# Mutating a nanobody against a bacterial ferredoxin

The target, a (2Fe-2S) ferredoxin from Salisediminibacterium halotolerans: MGKRDLSTLEHHLFVCQGDTCKKNGAKQLRKNLKQAVEERGLKKSVLVTKTECLDRCNDKCTAVDYPAGVWYKDLNPTDAPKLAEMIETNDVWPEKTSYIRDERGFSKEMPSSIKVFYPEGKTKPEKEKKKTKKKKKKKSN

The starting nanobody: QVQLVESGGGLVQPGRSLRLSCAASGYTVSGRGSAWYRQAPGKQRELVASISSVGRTKYADSVKGRFTISRDNGKNTVYLQMNSLKPEDTAVYYCNVGFLPYWGQGTQVTVSS

In silico complex, binder last:
Amino acid sequence: MGKRDLSTLEHHLFVCQGDTCKKNGAKQLRKNLKQAVEERGLKKSVLVTKTECLDRCNDKCTAVDYPAGVWYKDLNPTDAPKLAEMIETNDVWPEKTSYIRDERGFSKEMPSSIKVFYPEGKTKPEKEKKKTKKKKKKKSN
Amino acid sequence: QVQLVESGGGLVQPGRSLRLSCAASGYTVSGRGSAWYRQAPGKQRELVASISSVGRTKYADSVKGRFTISRDNGKNTVYLQMNSLKPEDTAVYYCNVGFLPYWGQGTQVTVSS
């Protein structure tokens, strides 16, 4: 019976178990990831779940991390310890990342750090909107 | 309701120190990752320091050795001790707990000679 407390979950890592990824070690990758997460003491903050094909077969093996929105590529089972470290520190691993989410959506451009979406908040008012209203076609804000 | 309140910023001369605080309410910081970000005018918000759910820390290269992130579970507060401040550290500083989309108003740090 699954009774996991999700209130402290910070990363839900889905490991692709589609046919192509399995042929490339995805079962062992998932096992190694669960072990690496446990060895770092992260079981309450990181959950490793297997999933069916993620439709990124050329990226085998593929895994994704949410809510951050990081899509990994070319993972080997031996990558698991470093992947667990990168996840714990929210570090970007460009050589093993195909897409990462930022405020523009998913992108192949690798930022210096993982982005966290911001609610609309006021760090500083714009200059009164007078700024170029013409662009203000308000696209939704 | 989750609220994060950043404080401790100000105008200081280069070389001085500041300690930023991020007091959380409605949400427990214990056992959760936390981070400080900063945003200078015209730039994207960047990670400055993080402390993981189990206490491991990481810093941006530009602040290593000068800044220290810490967490006080009893006060439900995350801190950023900033030493040897430089003009390049001028920014609005924001904290984040649990990597959730809740942010406070930020606290302005201005380092100017």
């Amino acid at each position: 019976m699954g009774k996991r407390d999700l209130s402290t979950l910070e990363h839900h890592l889905f490991v692709c178990q589609g046919d192509t990824c399995k042929k490339n070690g995805a079962k062992q990758l998932r096992k190694n990831l669960k072990q690496a997460v446990e060895e770092r003491g992260l079981k309450k903050s990181v959950l490793v779940t297997k999933t069916e094909c993620l439709d990124r077969c050329n990226d085998k093996c593929t895994a994704v991390d949410y809510p951050a929105g990081v899509w990994y590529k070319d993972l080997n089972p031996t990558d698991a310890p470093k992947l667990a470290e990168m996840i714990e520190t929210n570090d970007v691993w460009p050589e093993k990342t195909s897409y990462i989410r930022d405020e523009r959506g998913f992108s192949k451009e690798m930022p210096s750090s993982i982005k966290v979406f911001y609610p609309e908040g006021k760090t500083k008012p714009e200059k009164e909107k007078k700024k170029t209203k013409k662009k203000k076609k308000k696209k939704s804000n | 309701q989750v609220q994060l309140v950043e404080s401790g910023g100000g105008l200081v001369q280069p070389g001085r120190s500041l300690r930023l605080s991020c007091a959380a309410s409605g949400y427990t910081v214990s056992g959760r990752g936390s981070a400080w970000y900063r945003q200078a005018p015209g730039k994207q918000r960047e990670l400055v320091a993080s402390i993981s759910s189990v206490g491991r820390t990481k810093y941006a290269d530009s602040v290593k050795g000068r800044f220290t992130i810490s967490r006080d579970n009893g006060k439900n507060t995350v801190y950023l001790q900033m030493n040897s401040l430089k003009p390049e550290d001028t920014a609005v500083y924001y904290c984040n707990v649990g990597f959730l989309p809740y942010w406070g108003q930020g606290t302005q740090v201005t380092v100017s000679s």

The site combined loops with helical stretches around target Arg40 and Glu88. The binder's CDR1 met target Ser7 and Glu10, its CDR2 reached Arg40, Leu42, Ser45, Glu88, Thr89 and Asp91, and its CDR3 and framework lay against Asn90 and the segment from Val116 to Pro119. Numbering is sequential along each chain, not an antibody scheme.

All structures and binding effects described here were computed, and none was measured.

## R32H

R32H, in CDR1, was predicted to destabilize the complex severely. Binder Arg32 had hydrogen-bonded to the backbone of target Ser7, whereas the mutant could not be placed reliably. Histidine is shorter and may not span that gap.

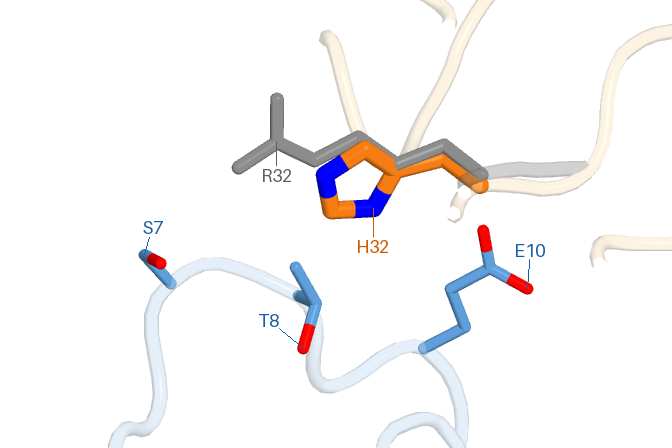
R32H laid onto the earlier pose near target Ser7, Thr8 and Glu10, with the old side chain gray, the new one orange and target residues blue. In every panel, a dashed line is a polar contact in that particular model; some don't hold up in repeat predictions, and the text doesn't count them.

## G33S

G33S, also in CDR1, gave a better predicted binder and became the best design so far. Binder Gly33 had bonded to target Glu10 through its backbone alone. In a shifted pose, serine kept that hydrogen bond and added one from its side chain. A small hydroxyl donor suits a carboxylate, which probably explains the gain.

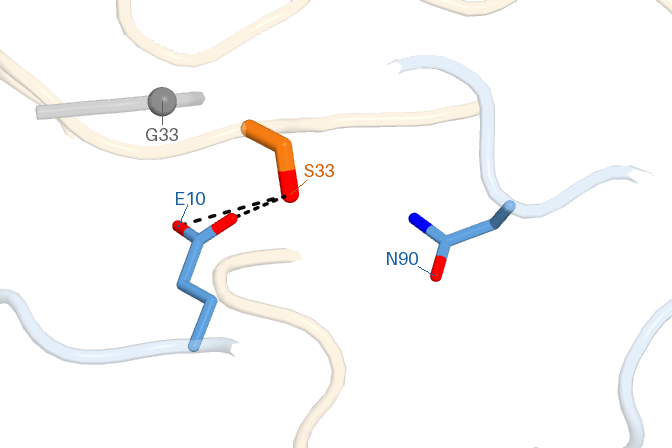
G33S beside target Glu10 and Asn90.

## S52L and G98R

Combining S52L in CDR2 with G98R in CDR3 gave a far poorer predicted binder, with no dependable pose. Binder Ser52 had hydrogen-bonded to target Glu88, and Gly98 had just grazed target Glu10. Leucine cannot make that bond and arginine adds considerable bulk, so either could have been responsible.

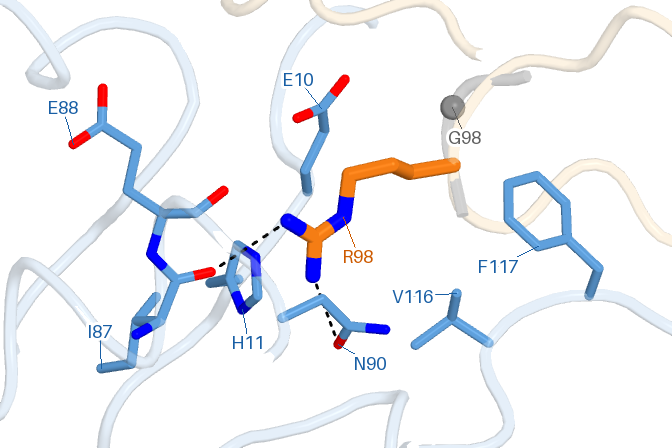
G98R amid target Glu10, His11, Glu88, Asn90 and Phe117.

## R32Q

Glutamine at binder position 32 was predicted to destabilize the complex greatly. No trustworthy pose emerged to show a replacement for the arginine's bond to target Ser7. Glutamine can donate hydrogen bonds, so polarity alone seemed insufficient, and arginine's reach or charge may have mattered.

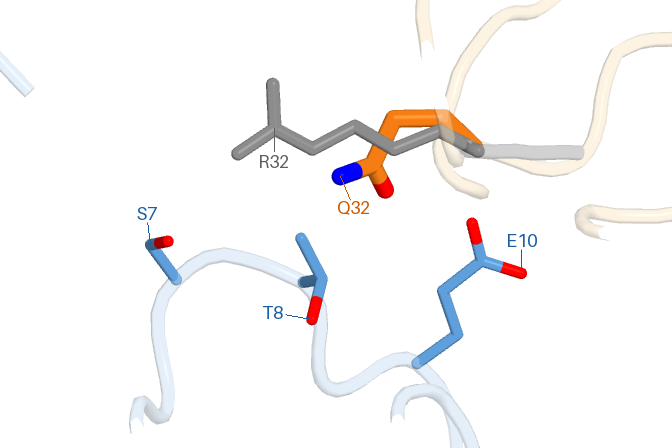
R32Q laid onto the earlier pose near target Ser7, Thr8 and Glu10.

## S33D and S52L

The S33D and S52L mutant was a much poorer predicted binder, and its position on the target was uncertain. It lacked the hydroxyls that had bonded to target Glu10 and Glu88. Aspartate would also bring a like charge close to Glu10, but the two effects could not be separated.

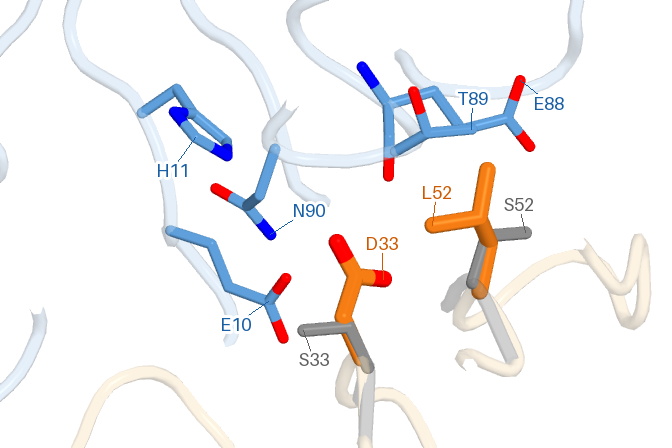
S33D and S52L laid onto the earlier pose near target Glu10, Glu88 and Asn90.

## R32Y and S52A

Together, R32Y and S52A were predicted to destabilize the complex sharply, leaving no credible pose. They replaced the side chains that had bonded to target Ser7 and Glu88. Alanine fits wherever serine does, so any cost at binder position 52 would more likely reflect the missing hydroxyl, though the tyrosine alone might account for the result.

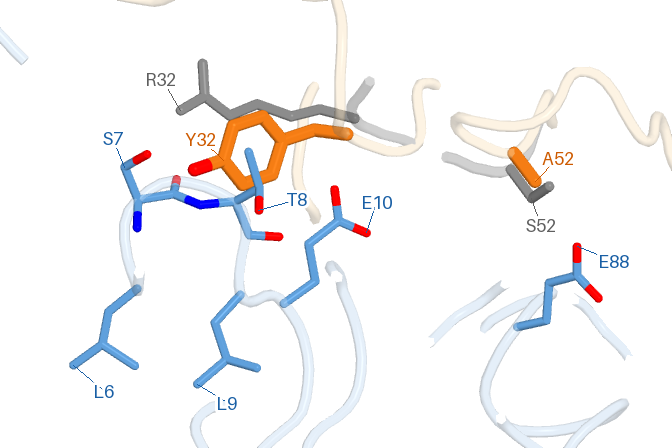
R32Y and S52A laid onto the earlier pose near target Ser7, Thr8 and Glu88.

## S52R

S52R on its own made a far poorer predicted binder. Serine had sat snugly against target Glu88, and although arginine could in principle form a salt bridge there, no convincing pose was found. The spot probably needs a donor small enough to fit.

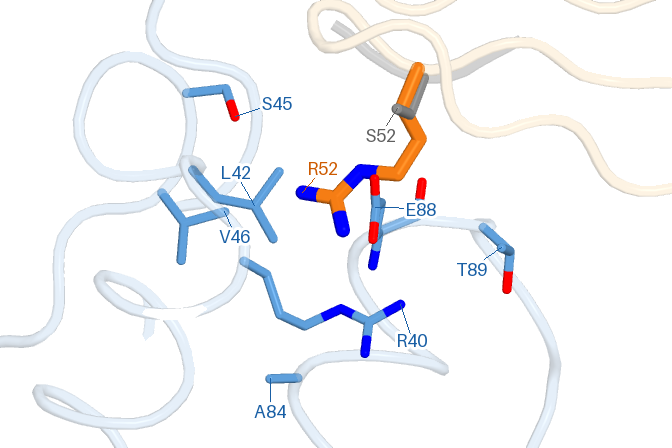
S52R laid onto the earlier pose among target Arg40, Leu42, Ser45 and Glu88.

## R56K and P101L

R56K in CDR2, paired with P101L in CDR3, was predicted to destabilize the complex. Binder Arg56 had formed a salt bridge with target Glu88 and a hydrogen bond to the backbone of target Arg40. Lysine lost both, yet remained near the positive charge of Arg40.

Leu101 rested against target Pro67, whereas the proline had met Phe117. As the pose moved, binder Ser33 gained a bond to target Asn90, but Ser52 lost its bond to Glu88. The weakened hold on Glu88 was a plausible cause, though this pair could not establish it.

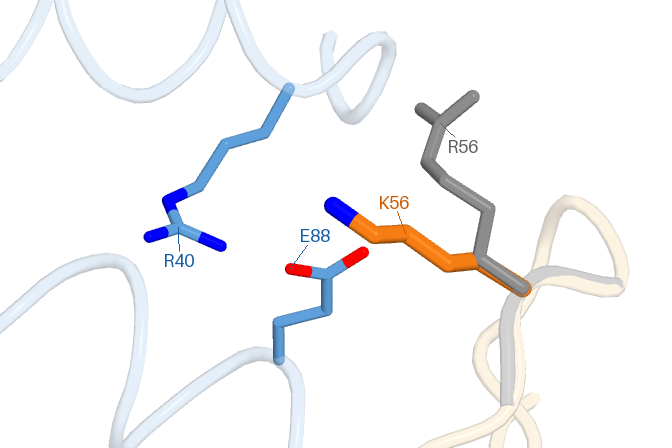
R56K near target Arg40 and Glu88, with the old binder laid onto the new pose.

## P101Y

P101Y left predicted binding essentially unchanged and was not kept. The proline's contact with target Phe117 gave way to a glancing one between tyrosine and target Pro67. In the adjusted pose, binder Arg32 and Leu100 gained packing while Arg56, Asn96 and Phe99 lost some, and these changes may have cancelled out.

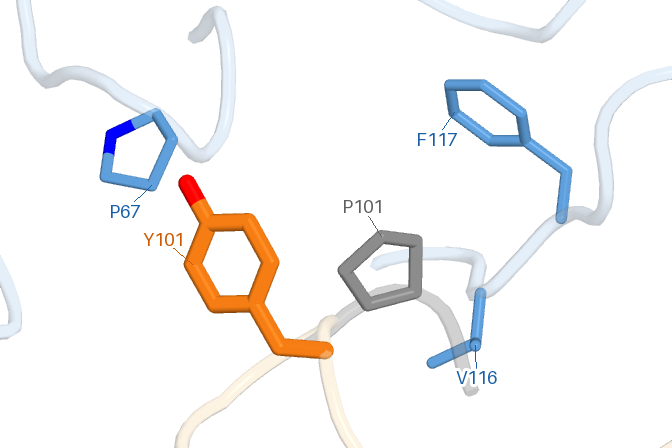
P101Y near target Pro67, Val116 and Phe117.

## S52V and P101S

A large destabilization was predicted for S52V with P101S, and the binding arrangement was unresolved. Valine could not reproduce the hydrogen bond to target Glu88, and serine removed the ring that had touched target Phe117. Since position 101 had tolerated tyrosine, I would suspect the valine, although it was not tested alone.

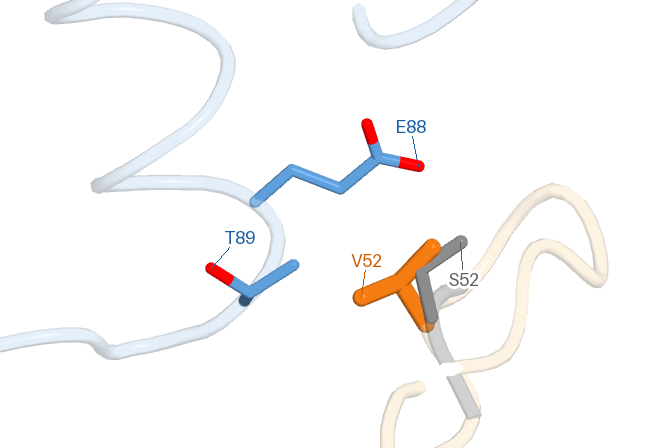
S52V laid onto the earlier pose beside target Glu88 and Thr89.

## R56K

By itself, R56K gave a poorer predicted binder. The pose shifted, and lysine still touched target Glu88 but formed its salt bridge with Glu85 instead. It also lost the bond to the target Arg40 backbone while staying near that like charge. Arginine's broad guanidinium group can engage a carboxylate and a carbonyl at once, which the same charge on lysine apparently could not replace.

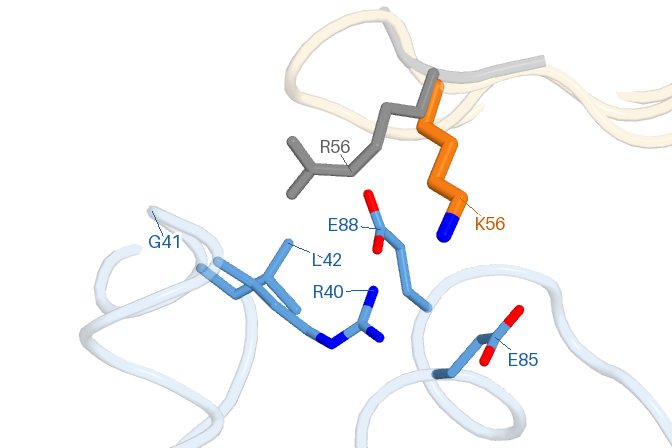
R56K near target Arg40, Glu85 and Glu88.

## S53Q

The CDR2 mutation S53Q was predicted to destabilize the complex badly. Binder Ser53 had hydrogen-bonded to target Ser45, and the mutant yielded no reliable pose. Two serines bond at close range, so the longer glutamine may have lacked room.

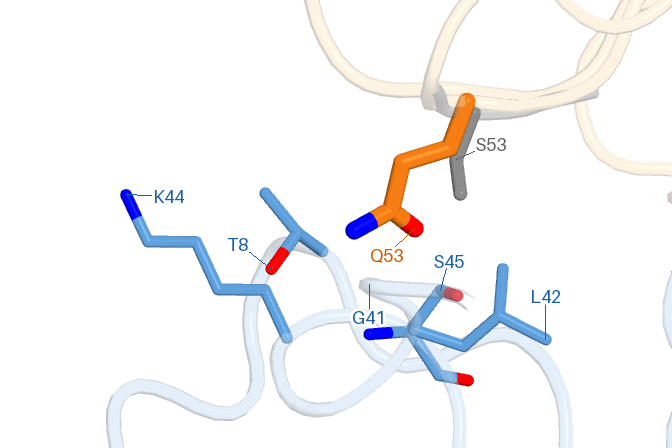
S53Q laid onto the earlier pose near target Leu42, Lys44 and Ser45.

## S33K

With S33K, the nanobody was a far poorer predicted binder and could not be positioned with any certainty. Serine had held target Glu10 through both backbone and side chain. Lysine offered a complementary charge, but the acceptance of glycine and serine suggests that this position needs to stay small and perhaps neutral.

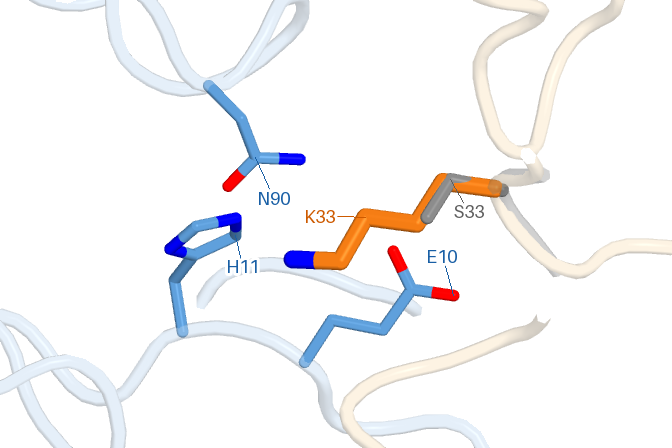
S33K laid onto the earlier pose near target Glu10, His11 and Asn90.

## S50L

S50L, in CDR2, was predicted to stabilize the complex and joined G33S in the best design so far. Serine had only brushed target Thr89, whereas leucine packed against it, plausibly filling a gap with nonpolar surface. The pose also moved, bringing binder Arg32 against target Thr8 and letting binder Arg45 bond to Tyr118, while CDR3 lost contacts with target Ala68, Ile114 and Val116. The gain may therefore not have been purely local.

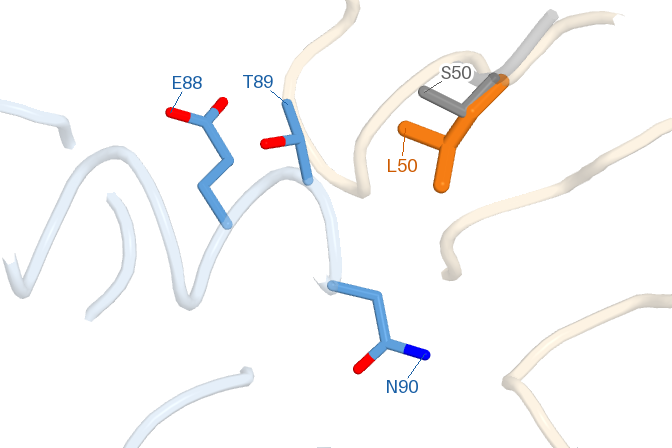
S50L beside target Glu88, Thr89 and Asn90.

## F99T and Y102W

The CDR3 pair F99T and Y102W produced a better predicted binder, and both were carried forward. Binder Phe99 had touched target Glu10, Asn90 and Val116, while the smaller threonine lay against Glu10 and Pro67. Tyr102 had no lasting contact, but tryptophan reached target Lys122 and Thr123, where its broad ring could cover their aliphatic portions.

In the new pose, binder Trp103 bonded to the backbone of target Tyr118 and left Val116, and binder Arg45 let go of Tyr118. Neither mutation was tested alone, so the credit belongs to the pair.

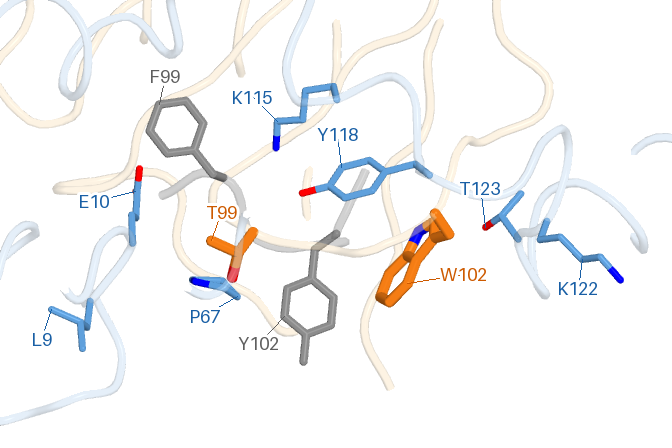
F99T and Y102W with target Glu10, Pro67, Lys122 and Thr123.

## T99K

T99K was predicted to destabilize the complex and was not kept. In a shifted pose, lysine stayed against target Glu10 and gained a hydrogen bond to His11, but lost the threonine's contact with Pro67. It formed no salt bridge with Glu10, so partly burying its charge may have cost more than the new bond returned.

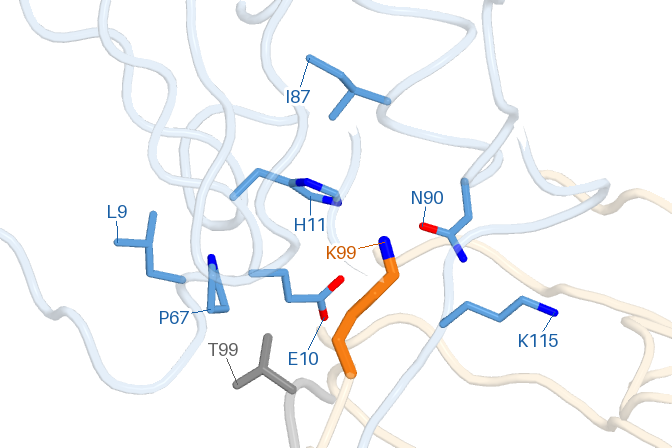
T99K near target Glu10, His11 and Pro67.

## The final design and what the target wants

The best design overall carried G33S, S50L, F99T and Y102W: QVQLVESGGGLVQPGRSLRLSCAASGYTVSGRSSAWYRQAPGKQRELVALISSVGRTKYADSVKGRFTISRDNGKNTVYLQMNSLKPEDTAVYYCNVGTLPWWGQGTQVTVSS

It was a far better predicted binder than the starting nanobody, with a confidently modelled interface.

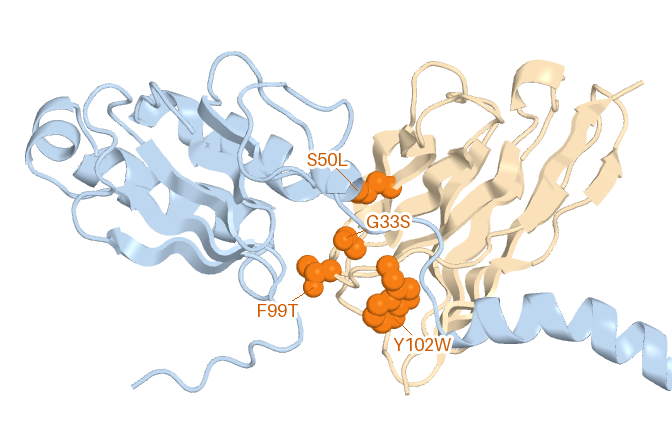
The final complex, with the target pale blue, the binder pale orange and the side chains that differ from the start as orange spheres.

The predictions favored a closely fitted polar core. Small hydroxyl side chains suited binder positions 33, 52 and 53, facing target Glu10, Glu88 and Ser45, respectively. Arginine was preferred at position 32, for the target Ser7 backbone, and at 56, for Glu88 and the Arg40 backbone.

Around that core, the predictions favored added packing, with leucine at binder position 50 against target Thr89, and threonine at 99 together with tryptophan at 102, against Pro67 and the Lys122 loop. Position 101 tolerated tyrosine without benefit. Binder Lys58 paired with target Asp91, and Asn96 and Trp103 held Lys115 and Tyr118, though none of these was varied.

The changes to avoid, by these predictions, were replacing either arginine, enlarging the core serines, and adding a long positive side chain at position 33, 52 or 99 simply because a glutamate lay nearby.